# Fitting a minibinder to a LytTR-type domain

An exposed phenylalanine marks one end of this binding site, on an HTH LytTR-type domain-containing protein from Paenibacillus. The starting minibinder laid its second helix across that ring and the neighbouring leucines, and paired its second strand with the target's N-terminal segment.

Target sequence: MELLGVRVENGKPVGDFDTFSIDDLYFAEAFRPKANHILPLFHTRKGTFTVLTTLDEHYEAFKKYECIKLLDSSVFANIENIEYAKQDGRGAIVYFKDYPKPVYVSRDKKKYIRHLMTKSLL

Starting binder: MKIYEFRISFLGKEITLIVSESILDSVDKKLARLSQVFGISVEKSILSKGKNAESSGDREEIADVLVEAMERRAEKIKNSV

Every structure and binding outcome here came from computation rather than experiment. All replacements were in the binder, and each trial began from the running best.

## The helix and its flanking strands

Relative to the starting design, G50S/R59Y/V65I was predicted to favor complex formation strongly. Binder R59, early in the second helix, had hydrogen-bonded to the backbone of target I38 and L52. Tyrosine bonded to the backbone of target T54 instead and extended the packing to P40 and V51, plausibly because a broad ring suits this largely nonpolar patch. Binder S50 added a hydrogen bond to target E57, while I65 stayed peripheral. All three replacements were carried forward, with the credit shared.

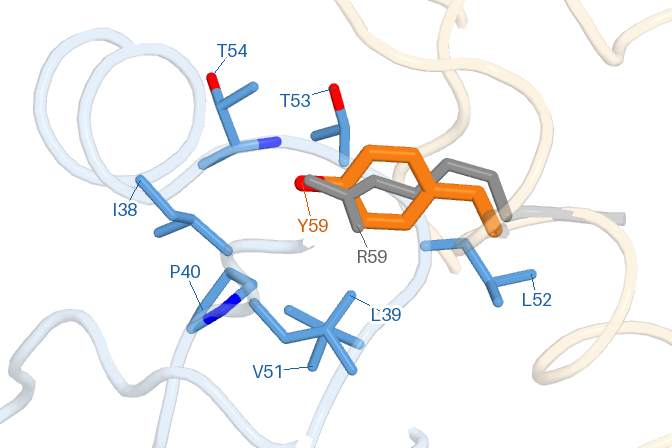
R59Y beside target I38, P40, L52 and T54, with the old side chain gray, the new one orange and target residues blue. Only one of the repeated predictions is pictured each time, with dashes for its possible hydrogen bonds; the description keeps to bonds found in a majority of the models.

Following V19S/D58E/Y59I/E61Q, the modelled complex was much less stable. Isoleucine kept only target L39 and L52 among the tyrosine's partners, and neutral Q61 lost the salt bridge to target K34. On the binder's second strand, S19 gave up valine's contact with target L52.

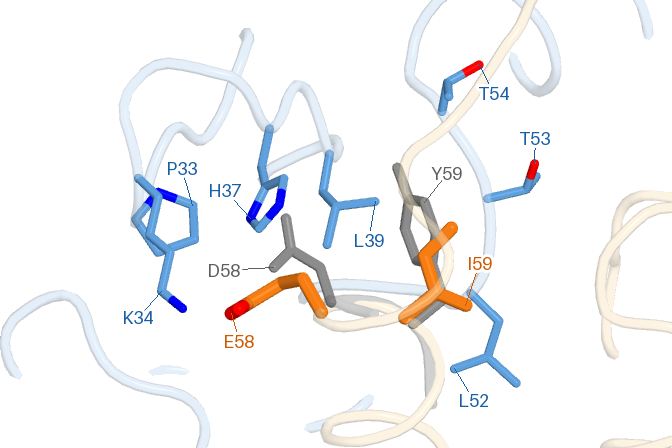
Y59I and D58E near target K34, H37, L39 and L52.

Given E5P/E14I/I23L/L66Y, the variant was expected to fall far short of the running best in binding. It could not be placed reliably on the target. Binder L66 had nestled among target L4, V6 and F17, where tyrosine may be too bulky, though proline could also have disrupted the binder's first strand.

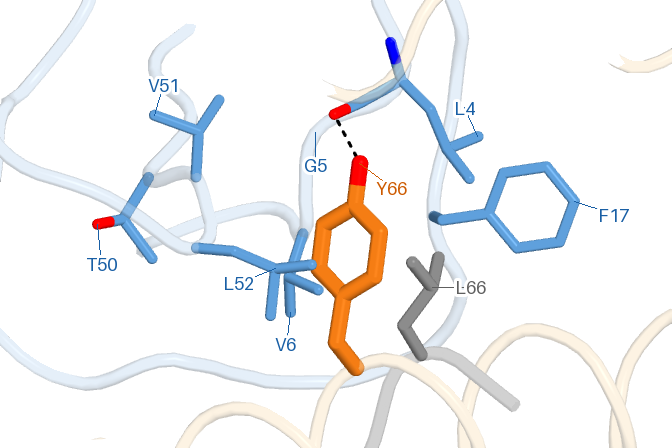
L66Y among target L4, V6, F17 and L52.

Versus the running best, Y59P/I62V was predicted to bind far worse, and no dependable arrangement emerged. Proline removed the ring that had covered target L39 and L52 and may have distorted the helix, making it a likelier cause than the modest trim at binder position 62.

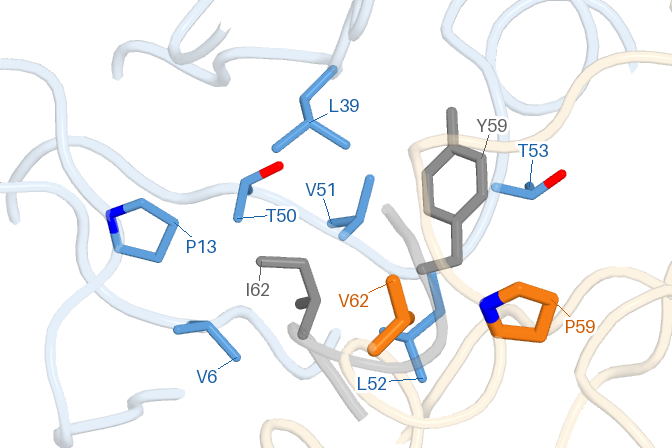
Y59P/I62V overlaid on the earlier pose, near target V6, L39 and L52.

Relative to the running best, S50D/A69V seemed to disfavor complex formation sharply in the model. Binder position 50, in the third strand, lost its hydrogen bond to target E57, whose negative charge may have repelled aspartate. On the helix, V69 reached target G15 as well as D16 and F17, but the added contacts did not compensate.

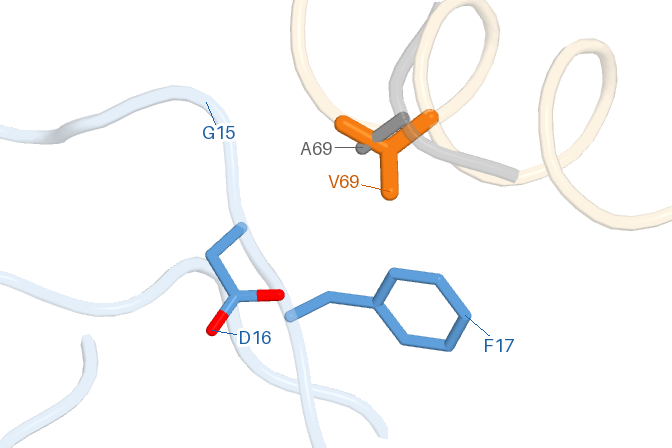
A69V beside target G15, D16 and F17.

Following F10L/E54L/A63Y/A69N, the predicted complex was far less stable, and its geometry was uncertain. Binder A63 had sat against target L52, perhaps with no room for tyrosine. Binder F10 and A69 had both touched target F17, so the cover over that ring may have suffered too.

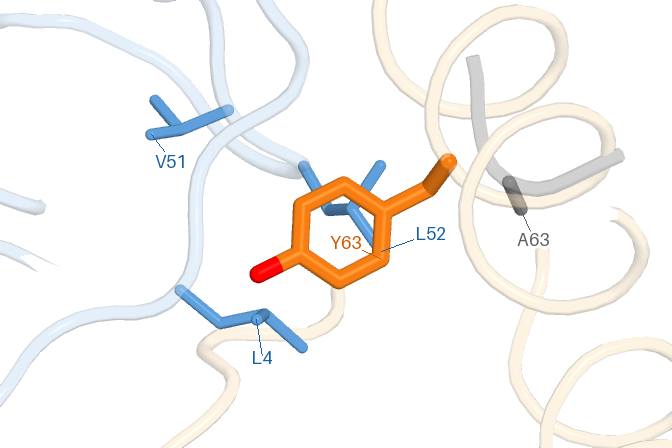
A63Y overlaid on the earlier pose, near target L4, V51 and L52.

Given I23L/L47Y/I62V, the variant was expected to fall short of the running best in binding. In the binder's third strand, tyrosine lost leucine's contact with target A61. The shorter V62 no longer reached target P13, and binder V19 slipped off target L52, so several small nonpolar contacts vanished together.

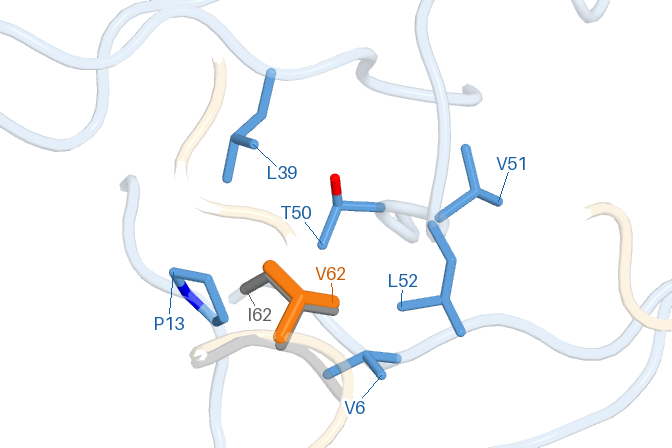
I62V among target V6, P13, L39 and L52.

## The paired strand and its surroundings

Versus the running best, T16R/V81Q was predicted to bind better, and both replacements were kept. Binder R16 preserved the backbone hydrogen bonds to target E2 and L4 and the contact with M1, but lost L3. Elsewhere, binder L11 met target F17, and binder K13 bonded to target T19 while nearing the like-charged K46. Terminal Q81 stayed off the interface, so the gain may reflect a subtle shift around the paired strand.

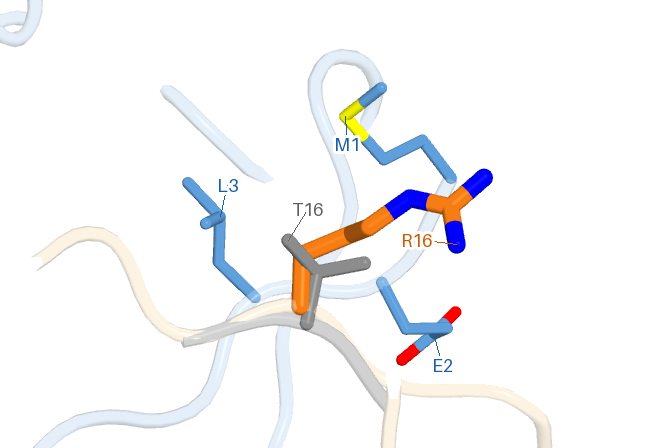
T16R beside target M1, E2 and L3.

Relative to the new running best, L11Y/E14R/I18V/R72N was computed to disfavor complex formation. Binder I18 had spanned target T53, H58 and F62, whereas the smaller valine reached only H58. Binder Y11 lost target F17, and N72, probably too short, lost arginine's hydrogen bond to the backbone of target G15.

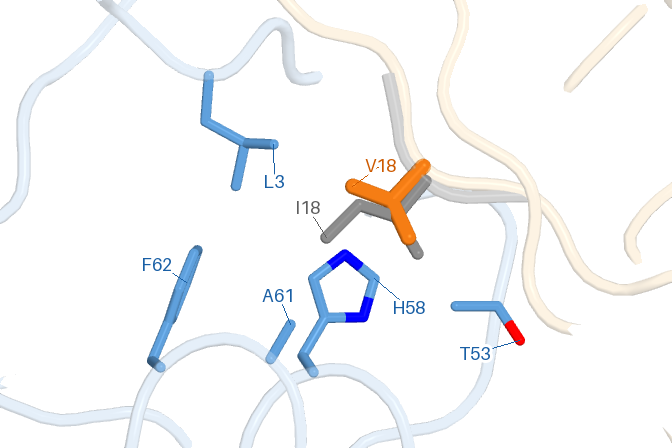
I18V facing target T53, H58 and F62.

Following N52S/I62V, the modelled complex was about equally stable, and the running best stayed in place. Binder loop position 52 traded a hydrogen bond to target D56 for contact with E57. Valine again lost target P13, suggesting that isoleucine's extra carbon was dispensable here.

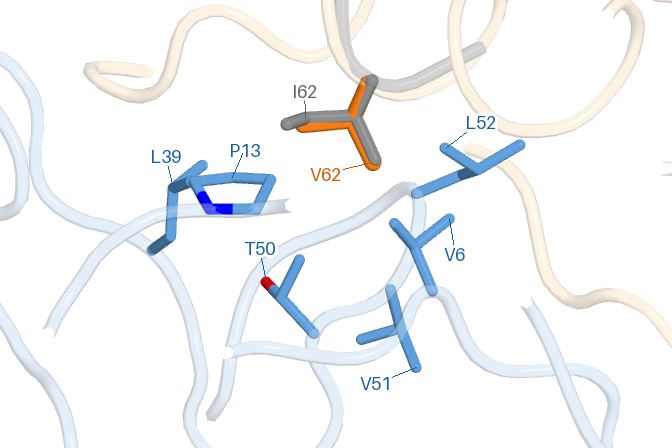
I62V near target V6, P13, T50 and L52.

Given R16T/I18L/D58L, the variant was expected to trail the running best in binding. Binder L18 exchanged target T53 and F62 for L3, while L58 spread from target H37 onto K34 and L39. Threonine regained target L3, but the binder's L11 and K13 contacts, which had arrived with arginine, disappeared.

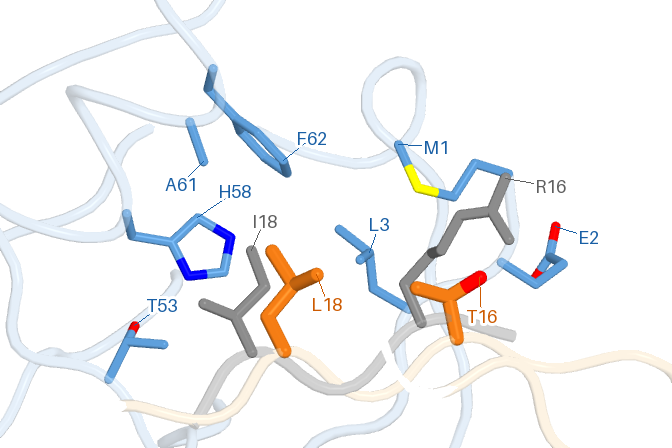
I18L and R16T near target M1, L3, H58 and F62.

Versus the running best, R16T/A53R was predicted to bind worse. Binder loop position 53 had no lasting partner before or after, which pointed toward the loss of R16. Threonine again touched target L3, while binder L11 left target F17 and binder Y59 left target V51.

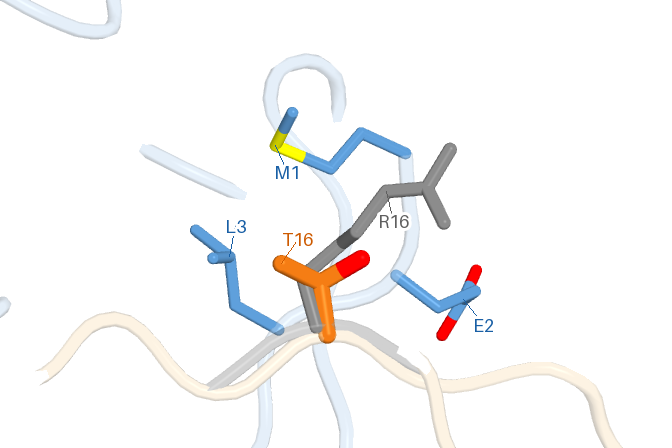
R16T beside target M1, E2 and L3.

## The nonpolar patches and their polar rim

Relative to the running best, I3V/F10A/L66A/R72W was predicted to disfavor complex formation heavily, with no trustworthy placement of the binder. Its F10 and L66 had converged on target F17 from strand and helix. Two alanines probably left that surface poorly covered, although the other replacements could have contributed.

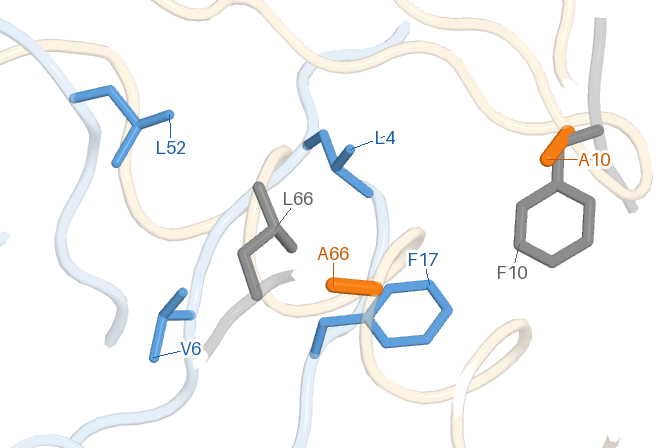
L66A and F10A overlaid on the earlier pose, near target L4, V6 and F17.

Following R16T/I18F/G57E/Y59L, the computed complex was less stable. Binder F18 reached widely, touching target M1, L3, H58, A61 and F62. However, L59 kept only target L52 and could not make tyrosine's hydrogen bond to T54. Together with the loss of binder R16, that may have masked any benefit from the new ring.

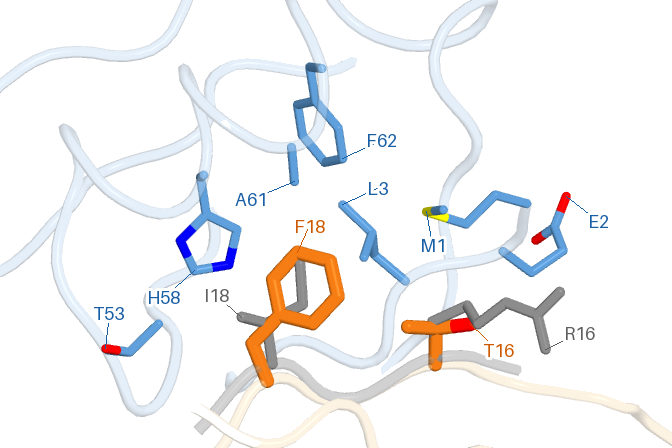
I18F and R16T near target M1, L3, H58, A61 and F62.

Given E61D/I62P/M70I/R73Y, the variant was expected to fall far below the running best in binding. Its position on the target was unresolved. Proline probably broke the helix where binder I62 had met target V6 and L52, and the binder's salt-bridge partners for target K34 and D16 were altered as well.

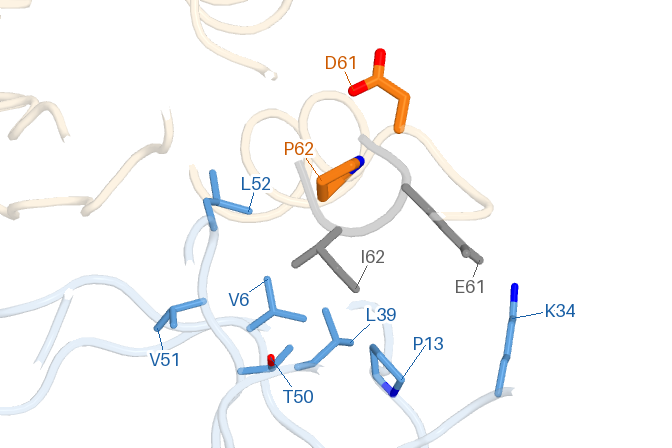
I62P and E61D overlaid on the earlier pose, near target V6, K34 and L52.

Versus the running best, R16T/S20A/S48A was predicted to bind worse. Binder A20 gained a backbone hydrogen bond to target L52 and contact with T53, while A48 found no partner. Yet threonine's return again coincided with binder L11 leaving target F17, and binder S50 lost its bond to target E57.

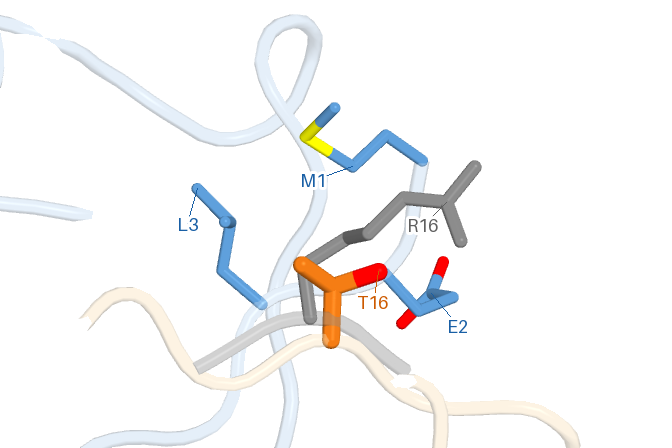
R16T alongside target M1, E2 and L3.

Relative to the running best, I3K/V19L/S20Q/R73K seemed to disfavor complex formation greatly in the model, leaving the new contacts uncertain. Binder R73 had paired with target D16, bonded to the backbone of F17 and rested against that residue. Lysine keeps the charge but lacks arginine's flat, branched tip. The charge added at binder position 3 was another possible cause.

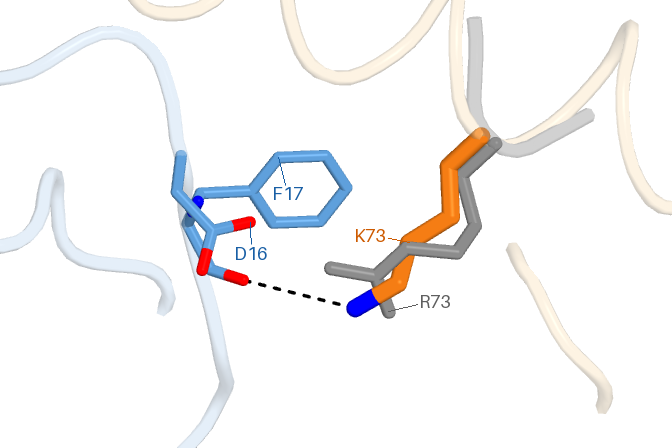
R73K beside target D16 and F17.

Following R16H/S20Q, the predicted complex was about as stable as before, and neither replacement was kept. Histidine reproduced arginine's contacts with target M1, E2 and L4, hinting that a full positive charge was unnecessary. Binder Q20 gained a backbone bond to target L52, while binder S50 lost its bond to E57.

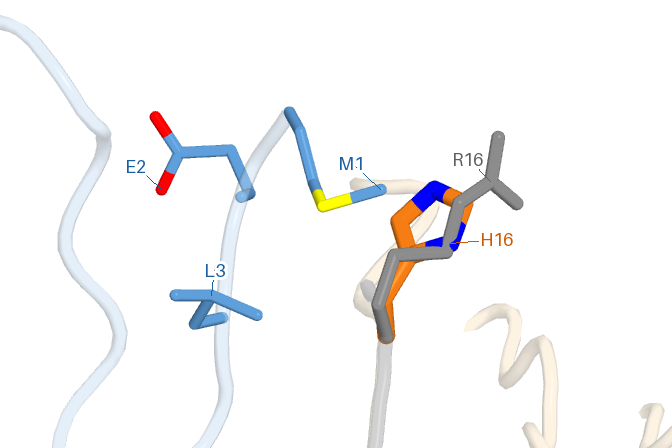
R16H beside target M1, E2 and L3.

Given S48A/D58L/I62V/V67F, the variant was expected to surpass the running best in binding, and it was carried forward. Binder D58 had engaged only target H37, whereas leucine lay across P33, K34, H37 and L39, plausibly burying the nonpolar parts of that stretch. Binder A48 met target A61, V62 touched target V6, P13 and L52 but lost L39 and T50, and F67 remained outside the interface. S48A, D58L and I62V had each appeared in losing variants, so none could take the credit alone.

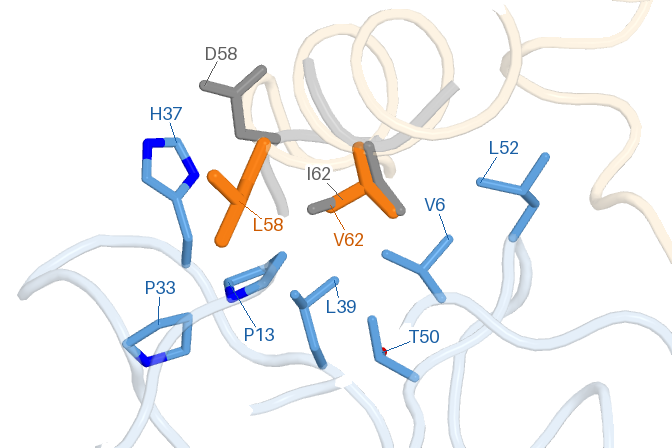
I62V and D58L near target V6, P13, P33, H37 and L39.

## The whole interface

The overall best design combined T16R/S48A/G50S/D58L/R59Y/I62V/V65I/V67F/V81Q. It was predicted to bind far better than the start, and its interface was modelled with confidence.

Final binder: MKIYEFRISFLGKEIRLIVSESILDSVDKKLARLSQVFGISVEKSILAKSKNAESSGLYEEVADILFEAMERRAEKIKNSQ

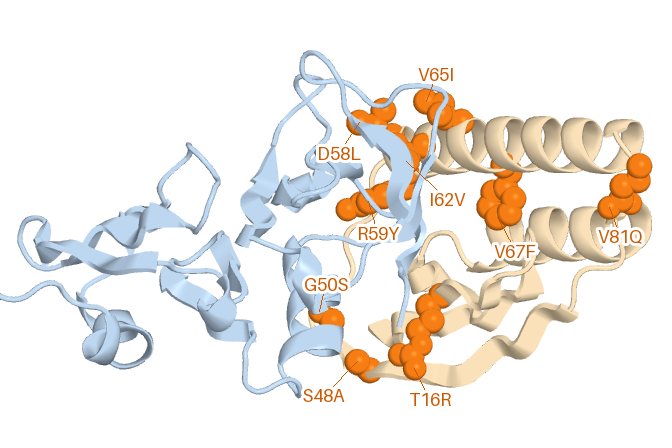
The final complex, with the target pale blue, the binder pale orange and side chains that differ from the start as orange spheres.

The predictions favored a binder that paired a strand with the backbone of target E2 and L4 and covered the nonpolar surface of L4, V6, F17 and L52. Binder F10, L17, L66 and M70 supplied much of that cover, with alanine at 63 and 69 and either isoleucine or valine at 62. On the paired strand, the best variants held arginine, or perhaps histidine, at 16 and isoleucine at 18.

Early in the helix, they favored tyrosine at binder position 59, offering both a broad ring and a hydrogen bond, with leucine at 58 in the final combination. At the rim, binder E61 and R73 complemented target K34 and D16, and binder R72 reached the backbone of target G15.

The modelled outcomes argued against proline in the binding helix, smaller side chains at 10 and 59, threonine at 16, aromatic bulk at 63 or 66, and an acid facing target E57. Each of those warnings was inferred from replacements made in combination.